Researcher: How does a binder cover a long helical surface where nonpolar side chains lie among charged ones? The target is a DUF5082 domain-containing protein from an unclassified Butyrivibrio.

Its sequence: MRSIEDIQTEIDALWEKIGRAEDLKAIFIDSRGRIVKKRDMVKTDAYDPFNAYDITRASKWRGDRENKAADMKRTISEHTKNAQKQAASTISELDAAIEKLDELIEKWKERIEHLEAEKDEIESMQESGNQEAG

The starting 73-residue minibinder: DDEELLKKMKKLRKLSKELVEEIKETIDEIKDEDFGIDMDKFIKLYKKQFEFLNEMEDFVKKYKKKIKKDKKK

This is the structural model for those sequences.
């Protein structure tokens, strides 16, 4: 048997949790978008220009210079591959965290609806009890 | 020119560092809440991205030096 005051205290705490979860979710969504943009920039702004530059000039490089150009292409390709794998992993973890926050928010909103209905029922019973004749 | 490539790599590194700092500030703001999310994992993920970008910037610097030396020869 819970008092109306106890029920309202839980409702208020749930709204505070929802608010903080929504704030964190917004931060994760923003982070996700920025990581996607950085992933794309690594390819278009670093890898593609570097790779195109070496290809265009490779015909002028012979012997030792060709070996160094091949080593440089392999190195930047390895760095790009690692950066892309890291971005994909980070995006996957952000998606999982966003989904978790959505599940918590929905669960807490459903709990609030139940608690509001319970509070209304108790208020109705209190009014009926006051009118009850012995 | 290689200067433009280096400038873009520095911008990428800076953006990644800003993400690390922002998630740290977020942890401080929500420190009393437990949503079942490992926040330290995201610090590590963002720091790892910063490290890879820093390595790429260092590589571009070395490449730029080698191209300059080869042009003089």
């Amino acid at each position: 048997m819970r008092s109306i005051e106890d029920i309202q205290t839980e409702i208020d705490a749930l709204w505070e949790k929802i608010g903080r979860a929504e704030d964190l979710k917004a931060i994760f969504i923003d982070s996700r978008g920025r990581i996607v943009k950085k992933r794309d920039m690594v390819k278009t702004d670093a890898y593609d220009p570097f790779n195109a530059y070496d290809i265009t000039r490779a015909s002028k490089w012979r012997g030792d210079r060709e070996n160094k150009a091949a080593d440089m292409k392999r190195t930047i390709s390895e760095h790009t591959k690692n950066a892309q794998k890291q971005a994909a992993s980070t995006i996957s973890e952000l998606d999982a965290a966003i989904e978790k926050l959505d599940e918590l928010i929905e669960k807490w909103k459903e709990r609030i609806e139940h608690l509001e209905a319970e509070k209304d029922e108790i208020e109705s019973m209190q009014e009926s009890g006051n009118q009850e004749a012995g | 020119d290689d200067e433009e490539l280096l400038k873009k790599m520095k911008k990428l590194r800076k953006l990644s560092k800003e993400l690390v700092e922002e998630i740290k500030e977020t942890i401080d703001e929500i420190k009393d809440e437990d949503f079942g999310i490992d926040m330290d994992k995201f610090i590590k993920l963002y720091k790892k991205q910063f490290e890879f970008l820093n390595e790429m910037e260092d590589f571009v610097k070395k490449y730029k030096k080698k191209i300059k030396k080869d042009k003089k020869k």

Modeller: The binder lays two helices and their connecting loop along that surface. All structures and binding effects here are computed, not measured.

Researcher: Should E29D/F35N be avoided in the binder?

Modeller: Yes, predicted binding drops sharply. E29 has no steady contact, but F35 in the loop packs against target R20, A21, L24, L101, L104 and W108. The variant has no reliable pose. Losing that ring is the likelier cause, though neither change is tried alone.

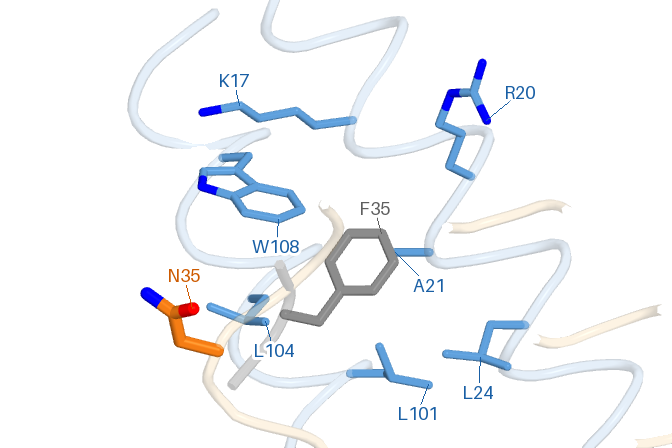
F35N on the earlier pose, with the old side chain gray, the new one orange and target residues, including L24, L101 and W108, blue. These views use one predicted model apiece and draw its polar contacts as dashes; some don't hold up in repeat predictions, and the text doesn't count them.

Researcher: Does the binder bind better with I30E?

Modeller: No, it is predicted to bind worse. Loop residue I30 rests on target L24, and with glutamate no clear pose emerges. A carboxylate probably makes a poor neighbour for that leucine.

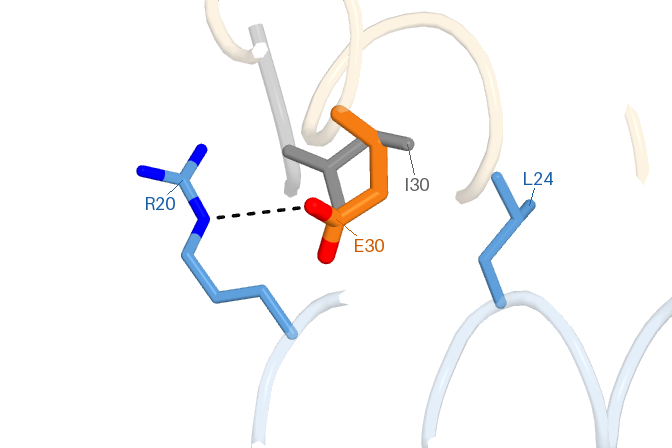
I30E beside target R20 and L24.

Researcher: Tell me whether L19Y/Y63F gains or loses affinity.

Modeller: It loses much of its predicted affinity. L19 in the first helix lies against target K38, and Y63 in the second against M72. One site gains bulk and the other loses a hydroxyl, but the resulting contacts are uncertain.

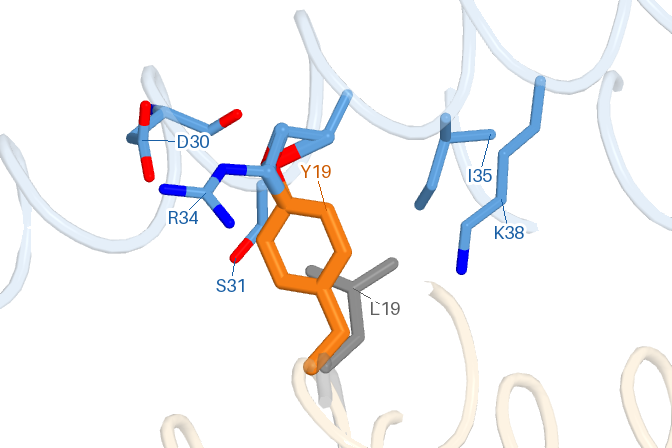
L19Y near target R34, I35 and K38.

Researcher: K8P/Q49N: good idea or bad idea for binding?

Modeller: Bad idea; modelled binding drops, with no dependable pose. K8 has no steady partner, and Q49 only grazes target A83, Q86 and A87. Proline may disturb the first helix, although shortening Q49 could also matter.

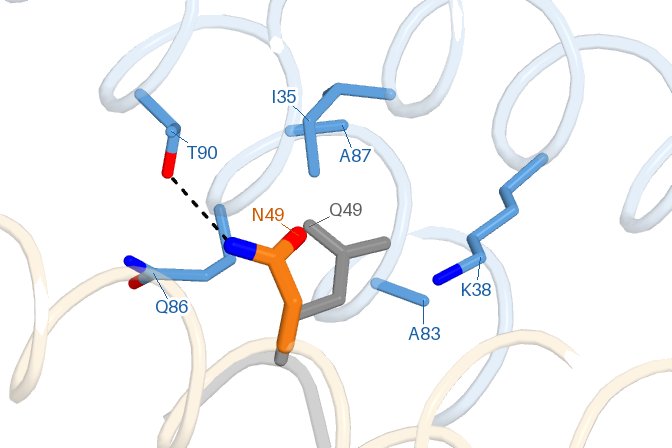
Q49N near target A83, Q86 and A87.

Researcher: Should L19V/K71I be avoided?

Modeller: Yes, computed binding falls steeply, and the pose is unresolved. K71 has no lasting contact to lose, so suspicion falls on valine, which is shorter than L19, less suited to helices and perhaps unable to reach target K38.

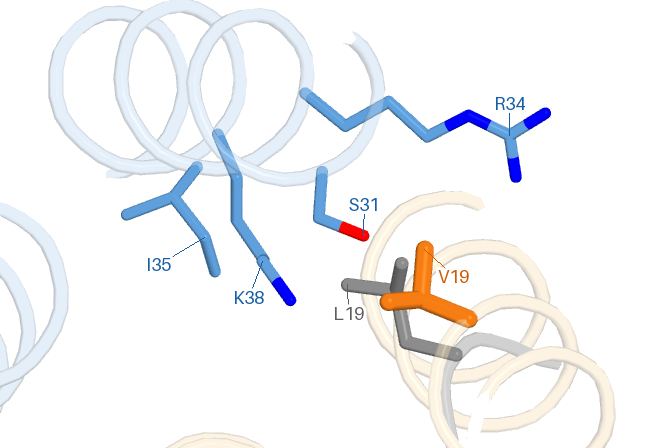
L19V with target S31, R34, I35 and K38.

Researcher: Is binding better with L19N/T26G?

Modeller: No, far worse in the prediction, which cannot place the binder reliably. Asparagine puts a polar amide where leucine meets target K38. T26 has no steady contact, but glycine could loosen its helix, so either change may contribute.

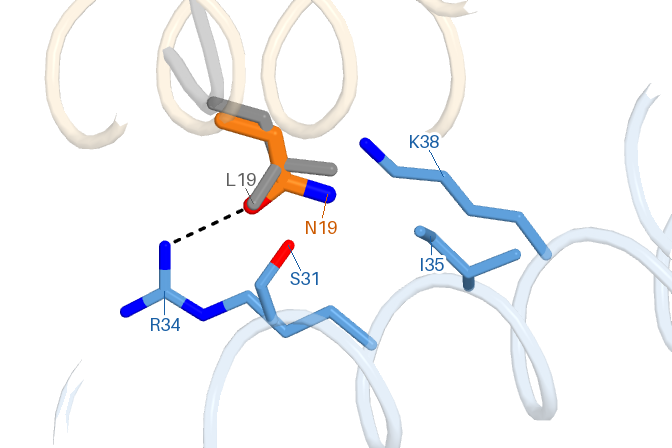
L19N facing target R34, I35 and K38.

Researcher: Does L19K alone gain or lose affinity?

Modeller: It loses heavily in predicted affinity, leaving no trustworthy pose. Leucine presumably lies along the hydrocarbon stem of target K38, whereas lysine would bring a positive charge near both K38 and R34.

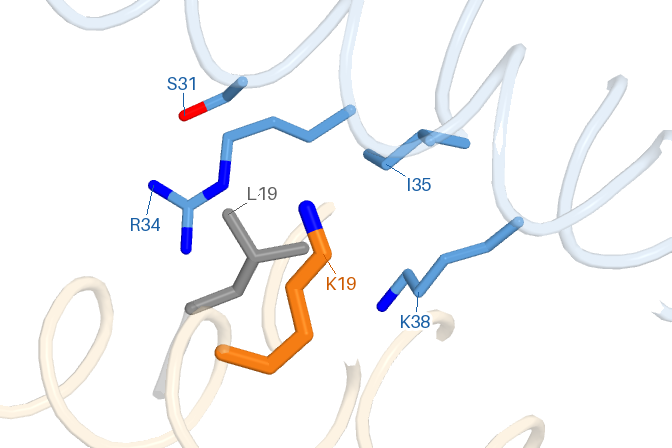
L19K on the earlier pose, beside target R34 and K38.

Researcher: And L19F, good idea or bad?

Modeller: Bad; expected binding drops, though less than with lysine, and the pose is again uncertain. Phenylalanine is still nonpolar, which suggests that shape also matters beside target K38.

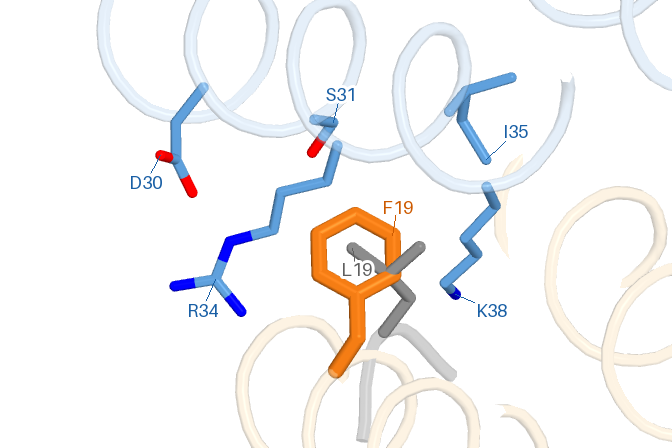
L19F next to target R34, I35 and K38.

Researcher: Should I avoid L19E/I37Y?

Modeller: Yes, predicted binding is far weaker. Glutamate could in principle pair with target K38, but no credible pose supports that. Loop residue I37 sits against target F28, A97 and L101, where tyrosine may be too large. The two effects cannot be separated.

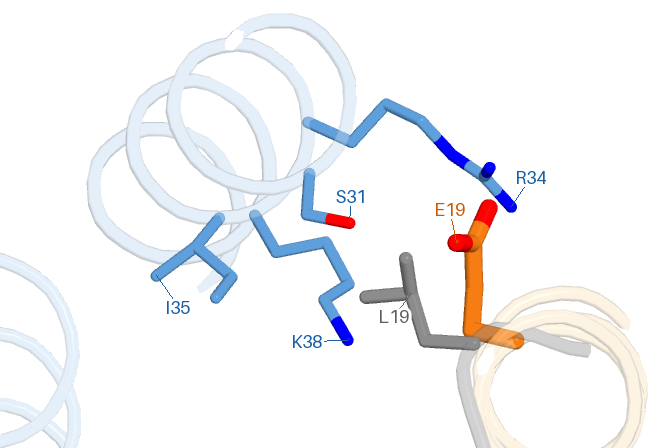
L19E on the earlier pose, near target R34, I35 and K38.

Researcher: Does I37K/F42A bind better?

Modeller: No, it is modelled as far worse, without a settled pose. Lysine brings charge to I37's nonpolar contacts, while alanine removes the ring lying on target E93, L94 and A97. Both plausibly cost packing.

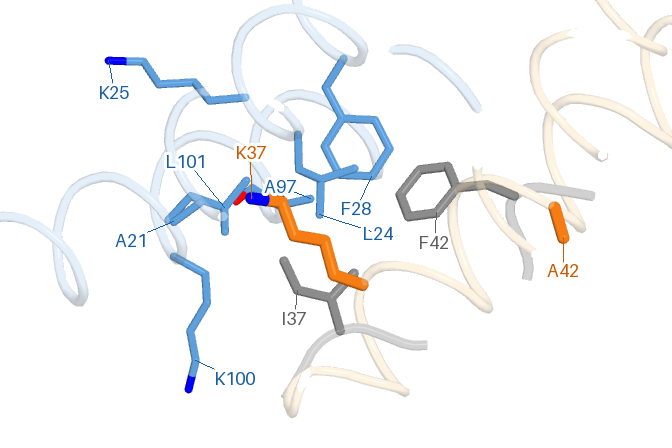
I37K/F42A with target L24, F28, A97 and L101.

Researcher: Tell me whether L12E/E33M gains or loses affinity.

Modeller: It loses predicted affinity. L12 only brushes target V42, whereas E12 meets A46, I76 and T80, hydrogen bonding to T80. M33 touches target L24 but gives up E33's salt bridge to R20. Packing also grows elsewhere, so the lost bridge or a partly buried carboxylate may outweigh the added contacts.

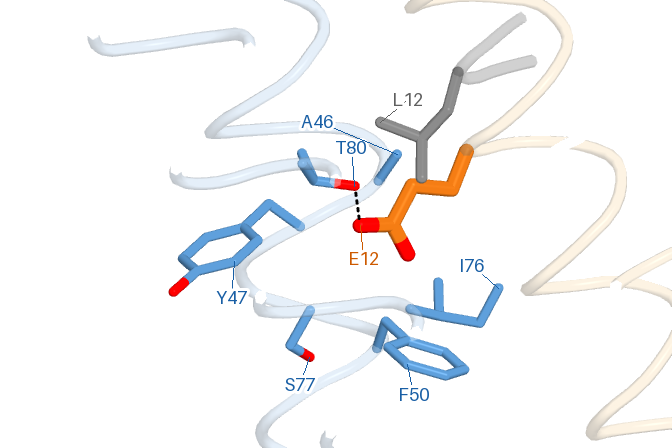
L12E near target A46, I76 and T80, with the old binder laid onto the new pose.

Researcher: Y46F: good or bad for binding?

Modeller: Bad; computed binding drops. Y46 in the second helix leans on target T90, and with phenylalanine the binder's placement is unclear. The hydroxyl seems to matter, but the contacts don't show why.

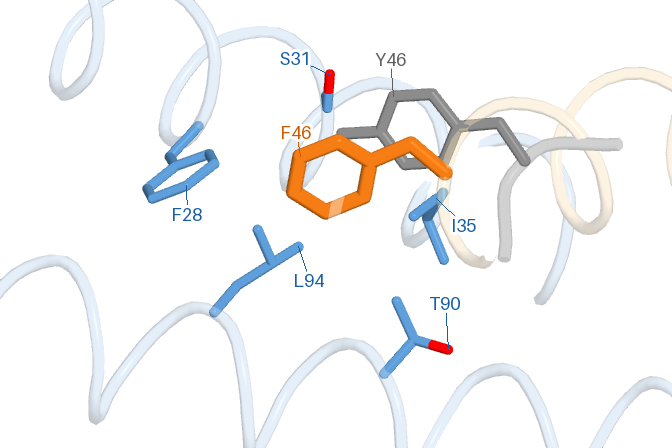
Y46F among target F28, S31, T90 and L94.

Researcher: Should K8F be avoided?

Modeller: No, it boosts predicted binding and becomes the running best. Where lysine has no steady contact, phenylalanine packs against target P49, F50 and Y53, probably covering a nonpolar patch. Binder L19, I23 and L45 also gain contacts with target I35, T90 and S89 respectively, while F52 leaves target N82 and M56 leaves H79.

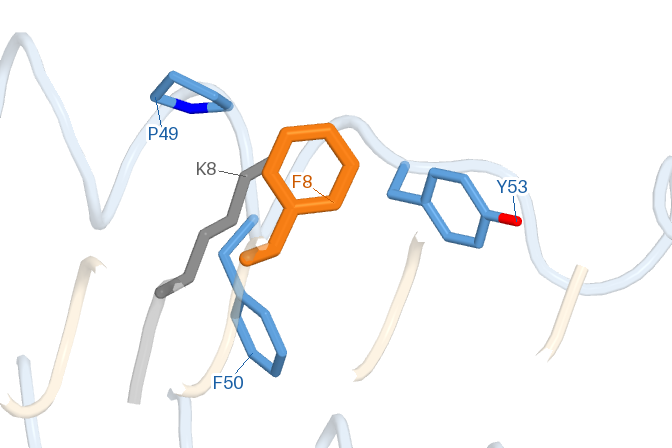
K8F beside target P49, F50 and Y53, with the old binder laid onto the new pose.

Researcher: Does adding D2E/E22Q make that design bind better?

Modeller: No, the prediction is far worse. E2 gains a contact with target W61. Q22 touches target R34 and I35, but the neutral amide lacks E22's salt bridge to R34. That loss is a plausible cause, though it isn't isolated.

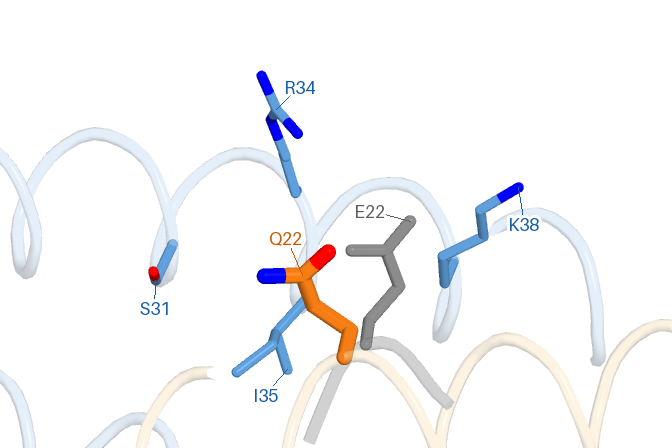
E22Q beside target R34 and I35.

Researcher: Does F8L/L53I gain or lose affinity?

Modeller: It gains predicted affinity, and both changes enter the running best. Leucine keeps the contacts with target P49, F50 and Y53, so a ring seems unnecessary there. Position 53 of the binder has no steady contact before or after. Binder D34 gains a salt bridge to target R20, while E33 leaves target L24. Neither change can take sole credit.

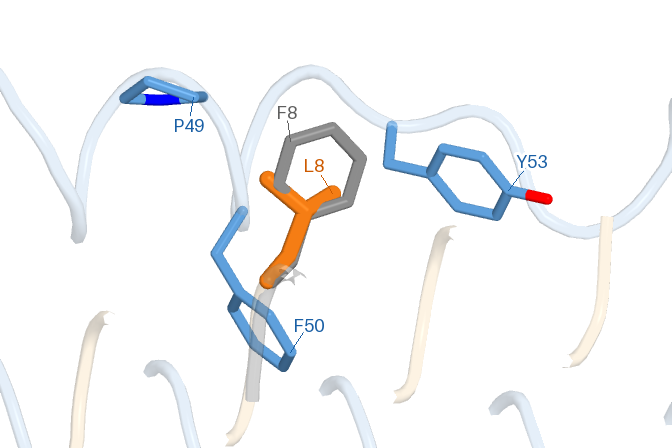
F8L against target P49, F50 and Y53.

Researcher: D1S/Y63Q: good idea or bad?

Modeller: Good idea; modelled affinity rises, and both join the running best. S1 keeps D1's backbone hydrogen bond to target Y53. Y63 packs against target W61 and M72, whereas Q63 merely skims M72. Binder Q49 gains packing with target Q86, but the contacts don't readily explain the improvement.

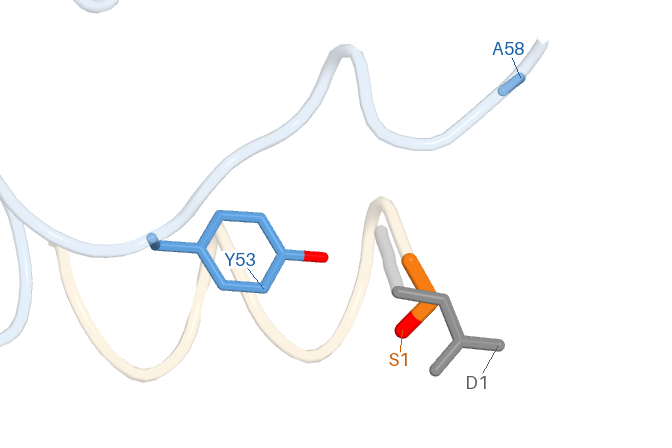
D1S near target Y53 and A58.

Researcher: Should E25K/F59E be avoided?

Modeller: Yes, expected binding drops. E25 hardly reaches target R34, and lysine puts a like charge close to it. F59 covers target M72, T75 and I76, while glutamate retains only I76. Repulsion and lost packing may both contribute, and binder D34 also loses its salt bridge.

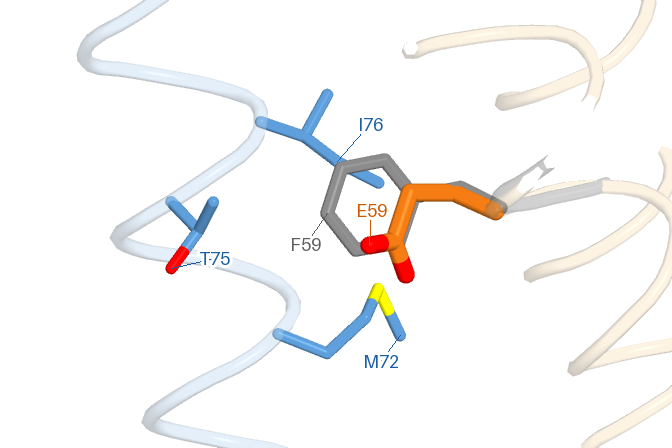
F59E with target M72, T75 and I76.

Researcher: Does the binder do better with M9F/E25V?

Modeller: No, predicted binding is far worse. Flexible M9 touches target F50, M72 and I76, but phenylalanine keeps only I76. Position 25 scarcely meets target R34 either way, and binder L5 loses target I55. A poorly fitting ring is one reading, though valine could also weaken the helix.

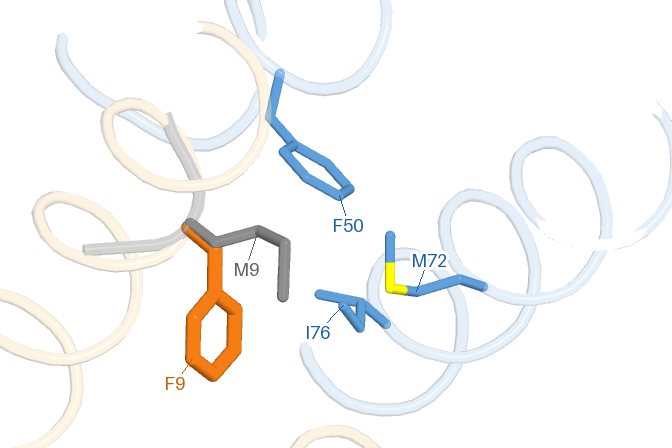
M9F among target F50, M72 and I76.

Researcher: Which design is best overall?

Modeller: The one carrying D1S/K8L/L53I/Y63Q, which has a confidently modelled interface and is predicted to bind far better than the start.

Its sequence: SDEELLKLMKKLRKLSKELVEEIKETIDEIKDEDFGIDMDKFIKLYKKQFEFINEMEDFVKKQKKKIKKDKKK

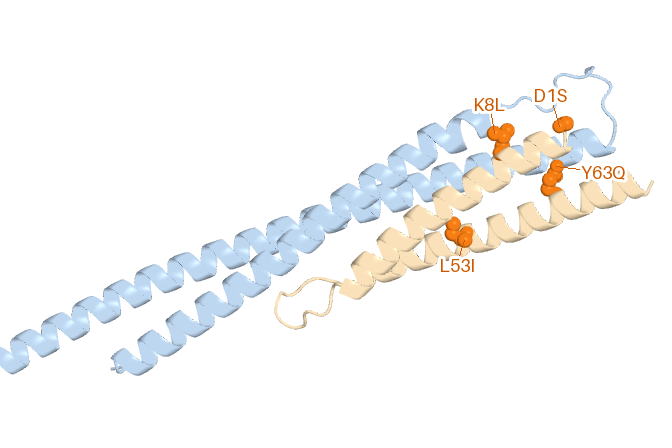
The final complex, with the target pale blue, the binder pale orange and the D1S/K8L/L53I/Y63Q side chains as orange spheres.

Researcher: So what does this target want from a binder?

Modeller: The predictions favor leucine or phenylalanine at binder position 8, against target P49, F50 and Y53. Single changes also support keeping L19 beside target K38, nonpolar I30 in the loop and tyrosine at 46.

Paired changes suggest, less firmly, keeping F35, I37 and F42 on the target surface around L24, F28, L94 and L101, flexible M9 and aromatic F59 around target M72 and I76, and acidic E22 opposite target R34. The predictions disfavor putting charge on those nonpolar contacts, reshaping L19 and, more tentatively, placing lysine near target R34 or proline or glycine in the first helix.